# Binder design against a DUF2442 protein

The target is a DUF2442 domain-containing protein from Bacteroidales.

Target sequence: MDDILTIKSASYVGDYSIVAEFSNGETRLLDFSELVTSGRCMLKMLADKEYFRHFTLDPFTIDWNNEIGFEPEYLYAMSKPLPKYYADNVKHDMVAEEVHRG

Starting minibinder: GTITVNVELPAGKKFEVKAKVKADDGKKAKVKAKPYLAPLGEDKVRFSILREITHKGKTRKFAVKVDAEVDKDGKVKKDVKATAKIPLKEFN

The predicted pose of the binder on its target:
Amino acid sequence: MDDILTIKSASYVGDYSIVAEFSNGETRLLDFSELVTSGRCMLKMLADKEYFRHFTLDPFTIDWNNEIGFEPEYLYAMSKPLPKYYADNVKHDMVAEEVHRG
Amino acid sequence: GTITVNVELPAGKKFEVKAKVKADDGKKAKVKAKPYLAPLGEDKVRFSILREITHKGKTRKFAVKVDAEVDKDGKVKKDVKATAKIPLKEFN
């Protein structure tokens, strides 16, 4: 039983972006672009997109090579609402009503 | 009673933590500790340490937050030590 926020699932969606489902039931976009291009040497491995995309999910958070991970509460705080485009990667019933008013 | 958790970020190391745990009831306890990054400043990084503690067959997730000064490579400049106490009742 957890008393802290965790990440339940995560999917790479290109560039430095990951879509993650948090234990609070929310699914959010994590855009790491600013972090990984910040020039900090400790994070420079994440700037390699091949390295970045091969993350795994441990019981707590997104993890790279069992070496680099970010606190889920920090990730949630930097996260953005999930864009409609990424939501369309799952089956849904969206309707383009505004285009057809008749 | 409590479980006392001692964590250390060794100077000169990057993404490394040492952790020890001891339960007041004299029974076995195990800890898996890993540093997680949160928030990043210029020369100071907050680490969220501690991942899981197992005691009496139950595993619980905890965090201990510590601030450390780091160099440009992310190596900790000075040893950082922290202690957390967790009520034994969390493992009933």

All structures and binding outcomes here are computed estimates, and none has been measured.

## The binder's third strand and outlying loops

Round 1. What does L37Q, on the binder's third strand, do?

Prediction: Binding is expected to be far weaker. In the parent sequence, the best design so far, L37 packs against target F70 and forms backbone hydrogen bonds with target G69 and E71. The variant has no reliable pose, but a polar amide probably suits the aromatic neighbor poorly.

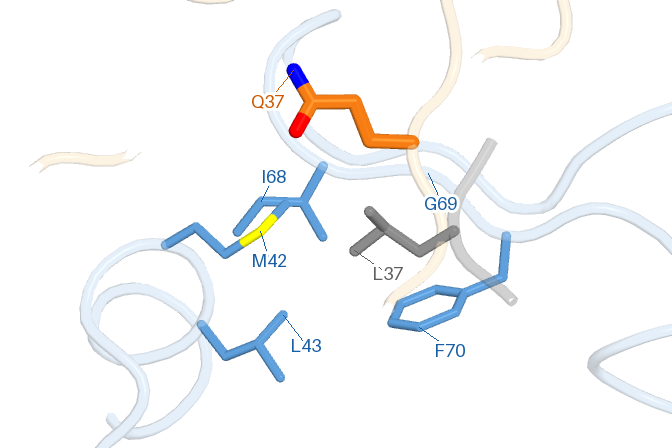
L37Q near target M42, G69 and F70, with the old side chain gray, the new one orange and target residues blue. Throughout, dashed lines are the polar contacts of just the one model drawn; the description keeps to bonds found in a majority of the models.

Round 2. How does the loop change K89E fare?

Prediction: The effect is neutral. Neither residue keeps a steady contact with the target, which likely explains why reversing the charge matters so little. K89 stays.

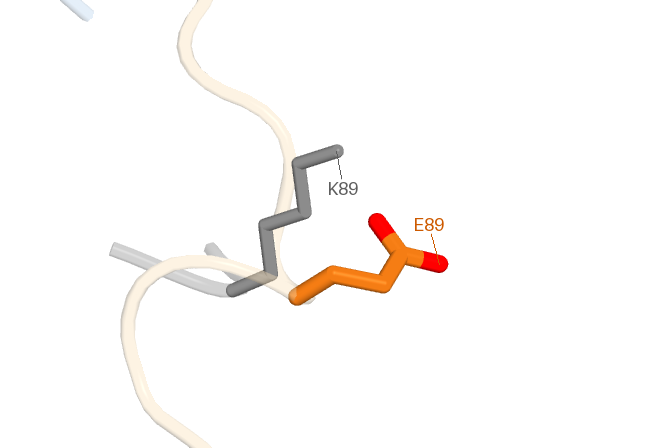
K89E, with no target residue near enough to draw.

Round 3. What follows from A38F, on the third strand?

Prediction: It is expected to hurt badly. Binder A38 rests against target E71 and Y74. No dependable pose emerges with phenylalanine, whose ring may be too large for the space a methyl group fills.

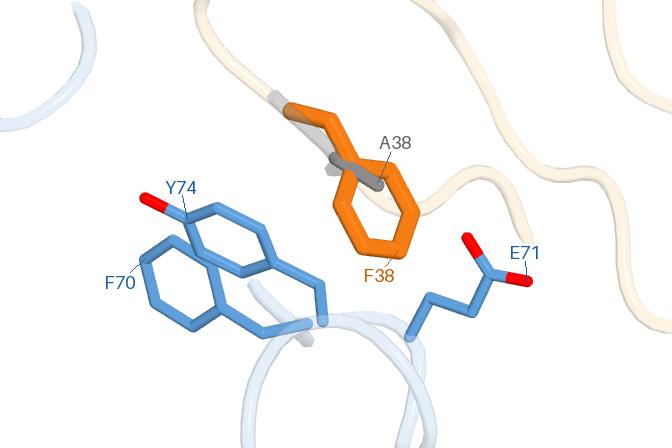
A38F laid onto the parent's pose, beside target F70, E71 and Y74.

Round 4. How does Y36N, on the same strand, compare?

Prediction: It is inferior by the score. Binder Y36 hydrogen-bonds to target D58 and lies against target F60, T61, G69 and F70. Asparagine may fit this patch less well, though its placement is too uncertain to show why.

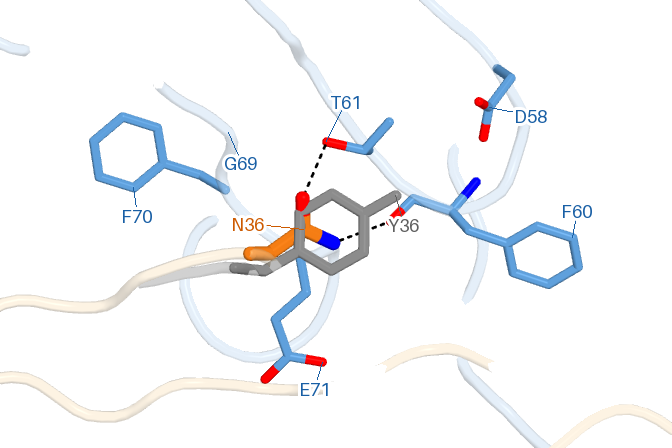
Y36N near target D58, F60, T61 and F70.

Round 5. What is the effect of L37E?

Prediction: It is predicted to destabilize the complex greatly, leaving no trustworthy pose. Glutamate, like glutamine, could still offer backbone hydrogen bonds, so the likelier problem is losing leucine's nonpolar packing against target F70.

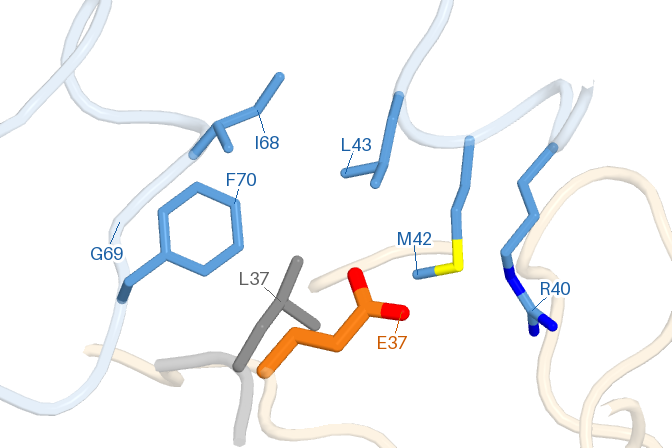
L37E laid onto the parent's pose, near target M42, G69 and F70.

Round 6. What happens with the loop change K14L?

Prediction: Modelled binding is about the same. Binder K14 only grazes target C41 and M42, and leucine finds no lasting contact. The parent sequence is still the starting design.

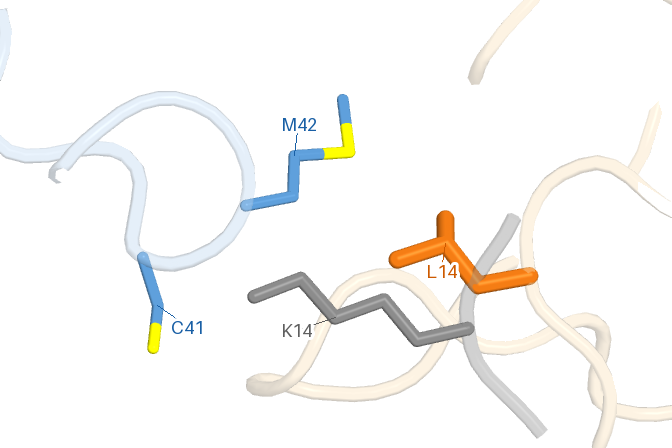
K14L beside target C41 and M42.

## The binder's sheet and flanking loops

Round 7. How does Y36F/S48D perform?

Prediction: The effect is negative. Phenylalanine lacks the hydroxyl that can bond to target D58, while aspartate puts a negative charge on the fourth strand, where binder S48 touches target E71. Either could be responsible, and the pose is too uncertain to tell.

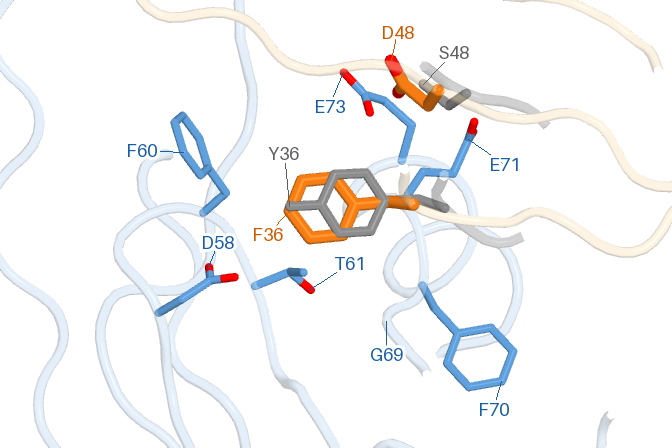
Y36F/S48D near target D58, F60, E71 and E73.

Round 8. What about R51M/K65T, on the fourth and fifth strands?

Prediction: Weaker binding is expected, with no well-defined pose. Binder R51 has no steady target contact, whereas binder K65 forms salt bridges with target E71 and E73. Losing that charge pairing is a plausible cause, although neither change is tested alone.

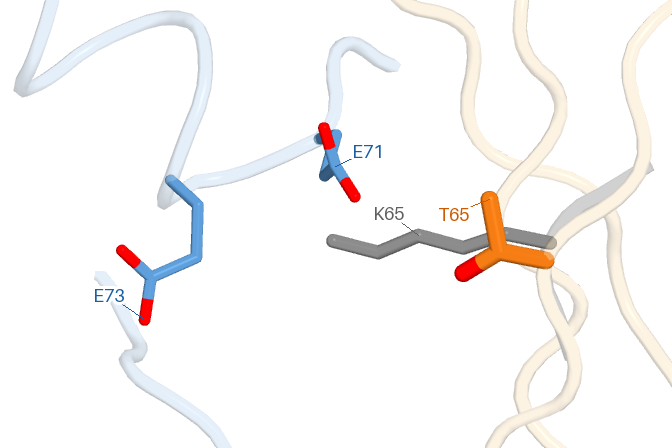
K65T beside target E71 and E73.

Round 9. What does L37Y/A38F do?

Prediction: It is far inferior by the score. Two large rings replace the binder side chains that meet target F70, E71 and Y74, and the pose becomes unreliable. A38F alone already carries a large predicted penalty, so little can be concluded about tyrosine.

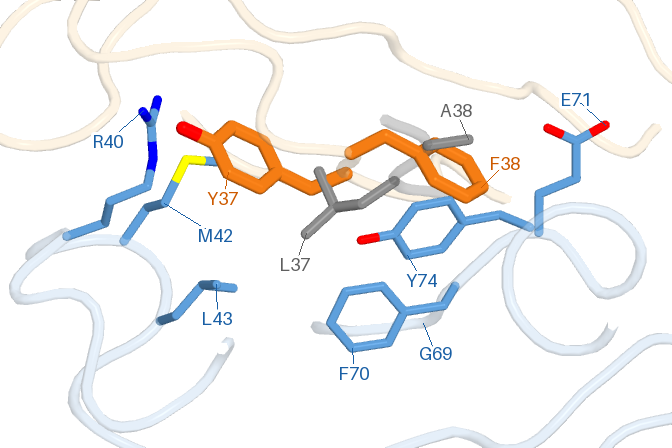
L37Y/A38F laid onto the parent's pose, near target F70, E71 and Y74.

Round 10. How do the loop changes E42H/K72Y fare?

Prediction: The pair is expected to hurt. Binder E42 has a backbone hydrogen bond with target R40, and binder K72 has one with target C41. These bonds do not explain the side-chain effect, and the variant offers no reliable pose to inspect.

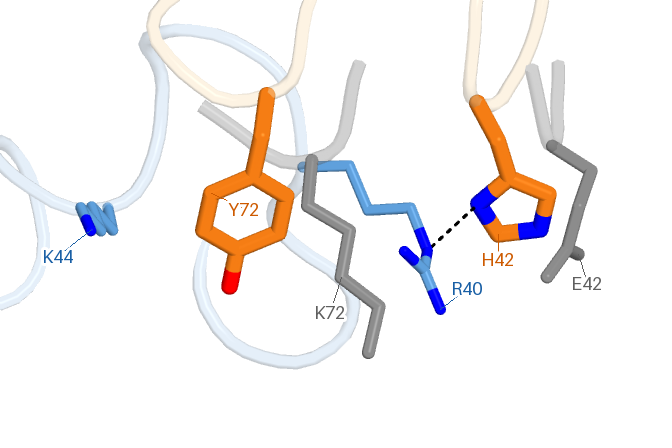
E42H/K72Y near target R40 and K44.

Round 11. What is the result of F15Y/Y36W?

Prediction: It is predicted to destabilize the complex. Binder F15, in a loop, packs against target M42 and I68, while binder Y36 occupies the patch around target F60. Both replacements are larger and might crowd their sites, but no pose is firm enough to check. The starting design remains the parent sequence.

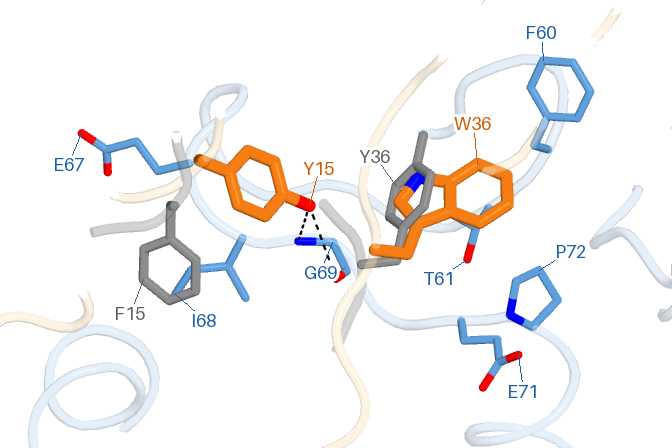
F15Y/Y36W near target F60, T61, E67 and I68.

## Around the target's D58–E71 stretch

Round 12. What does F15R do?

Prediction: It is expected to help. Arginine gives up phenylalanine's packing on target M42 and I68. Instead it forms a salt bridge with target D63, hydrogen-bonds to the backbone of target N66 and lies against target E67. A long, positive side chain appears to suit this acidic loop, and F15R joins the parent sequence.

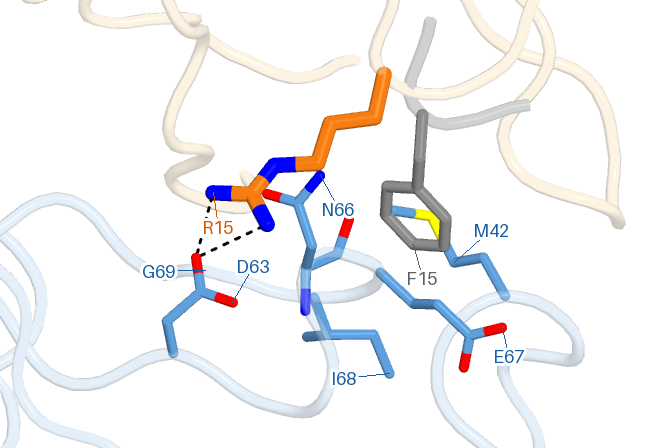
F15R among target M42, D63, N66, E67 and I68.

Round 13. How does Y36S compare with this parent sequence?

Prediction: Expected binding is essentially unchanged. Serine loses the hydrogen bond to target D58 and some packing, but bonds to the backbone of target F60 and still touches target F70 and E71. Binder R51 also replaces binder L50 against target F60. These adjustments may compensate, so a ring is not essential in this background. Y36 is retained.

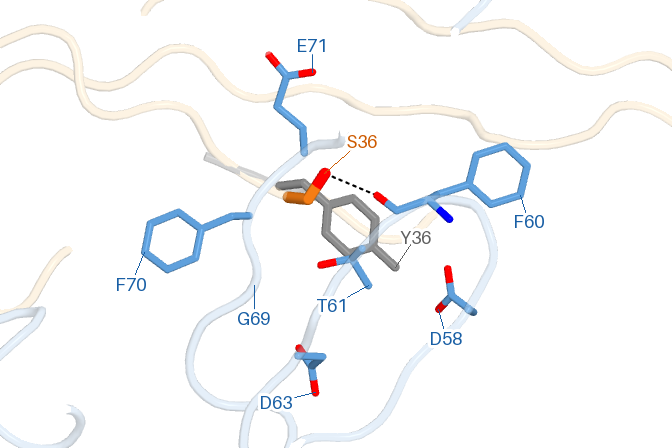
Y36S near target D58, F60, F70 and E71.

Round 14. What comes of E16S/I53V, in a loop and the fourth strand?

Prediction: The effect is positive, and both changes are carried forward. Neither position steadily touches the target before or after. Binder K61 regains a hydrogen bond to the backbone of target P59, also seen in the starting design. The benefit may be indirect and cannot be assigned to either change.

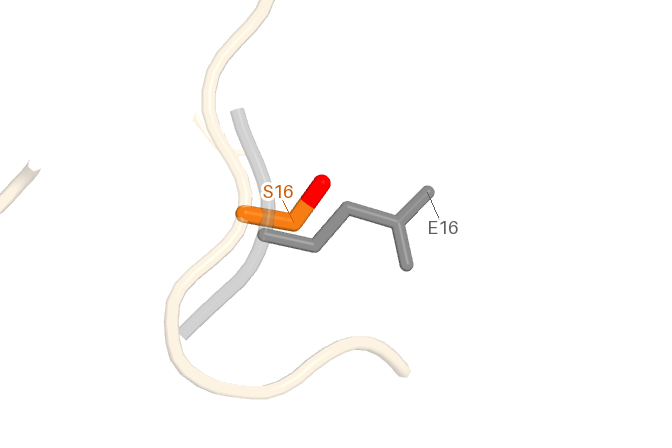
E16S, with no target residue close enough to show.

## The edges of the interface

Round 15. What does K61P, on the fifth strand, do?

Prediction: Modelled binding is weaker. Binder K61, though close to the like-charged target K8, packs against target I4 and F60 and bonds to the backbone of target P59. Proline keeps only the I4 contact, and binder R51 displaces binder E52 at target F60. The lost contacts, or proline's poor fit in strands, may explain the decline. K61 stays.

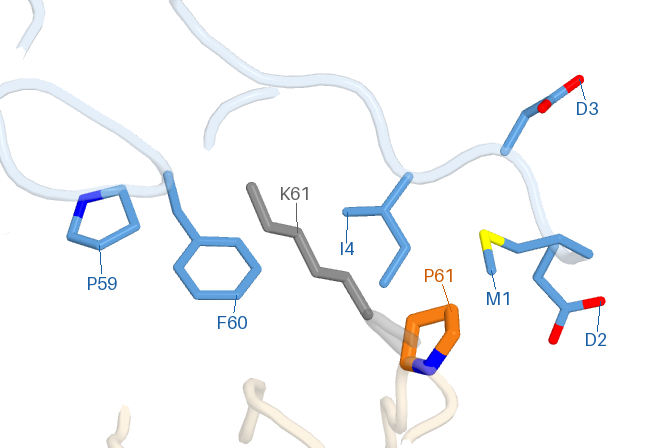
K61P near target I4, P59 and F60.

Round 16. What does P39G, on the third strand, do?

Prediction: Modelled binding is far stronger, and the change is kept. Binder P39 packs against target F70 and Y74, whereas glycine only brushes Y74. Elsewhere, binder K34 regains a salt bridge with target D63, binder L37 reaches target M42, and binder L40 meets target R40. Binder A38 leaves target Y74, and binder L50 leaves target P72. Removing proline's rigid ring probably lets the strand settle more favorably.

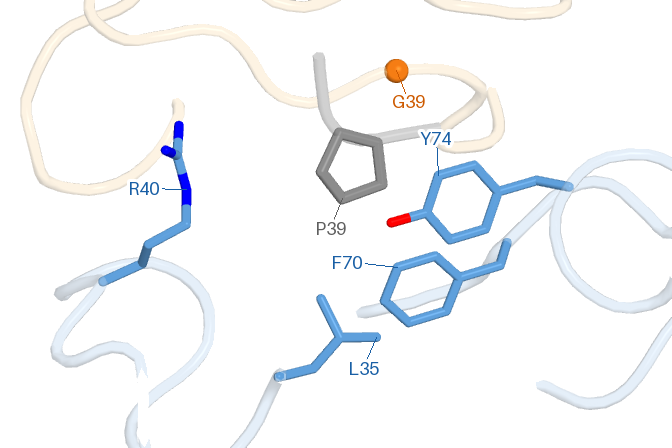
P39G near target L35, R40, F70 and Y74.

## The whole interface

The best design carries F15R/E16S/P39G/I53V. It has a confidently modelled interface and is predicted to bind far more strongly than the starting design.

Final sequence: GTITVNVELPAGKKRSVKAKVKADDGKKAKVKAKPYLAGLGEDKVRFSILREVTHKGKTRKFAVKVDAEVDKDGKVKKDVKATAKIPLKEFN

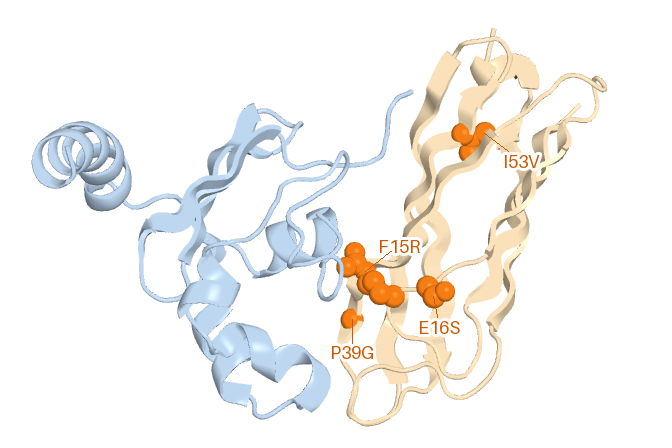
The final complex, with the target pale blue, the binder pale orange and side chains that differ from the start as orange spheres.

The predictions favor a binder strand that pairs its backbone with target G69 and E71. Along it, they favor leucine at 37 against target M42 and F70, small alanine at 38, and flexible glycine at 39. At binder position 36, tyrosine covers the patch around target F60, and serine is tolerated in the one background tested.

Around this strand, positive side chains suit the target's acidic residues: binder R15 pairs with target D63, binder K34 with target D58 and D63, and binder K65 with target E71 and E73. Of these, only R15 is tested alone. Binder K61 adds contacts with target I4, P59 and F60.

The predictions disfavor glutamine or glutamate at binder position 37, a bulky ring at 38, asparagine at 36, and proline at 39 or 61.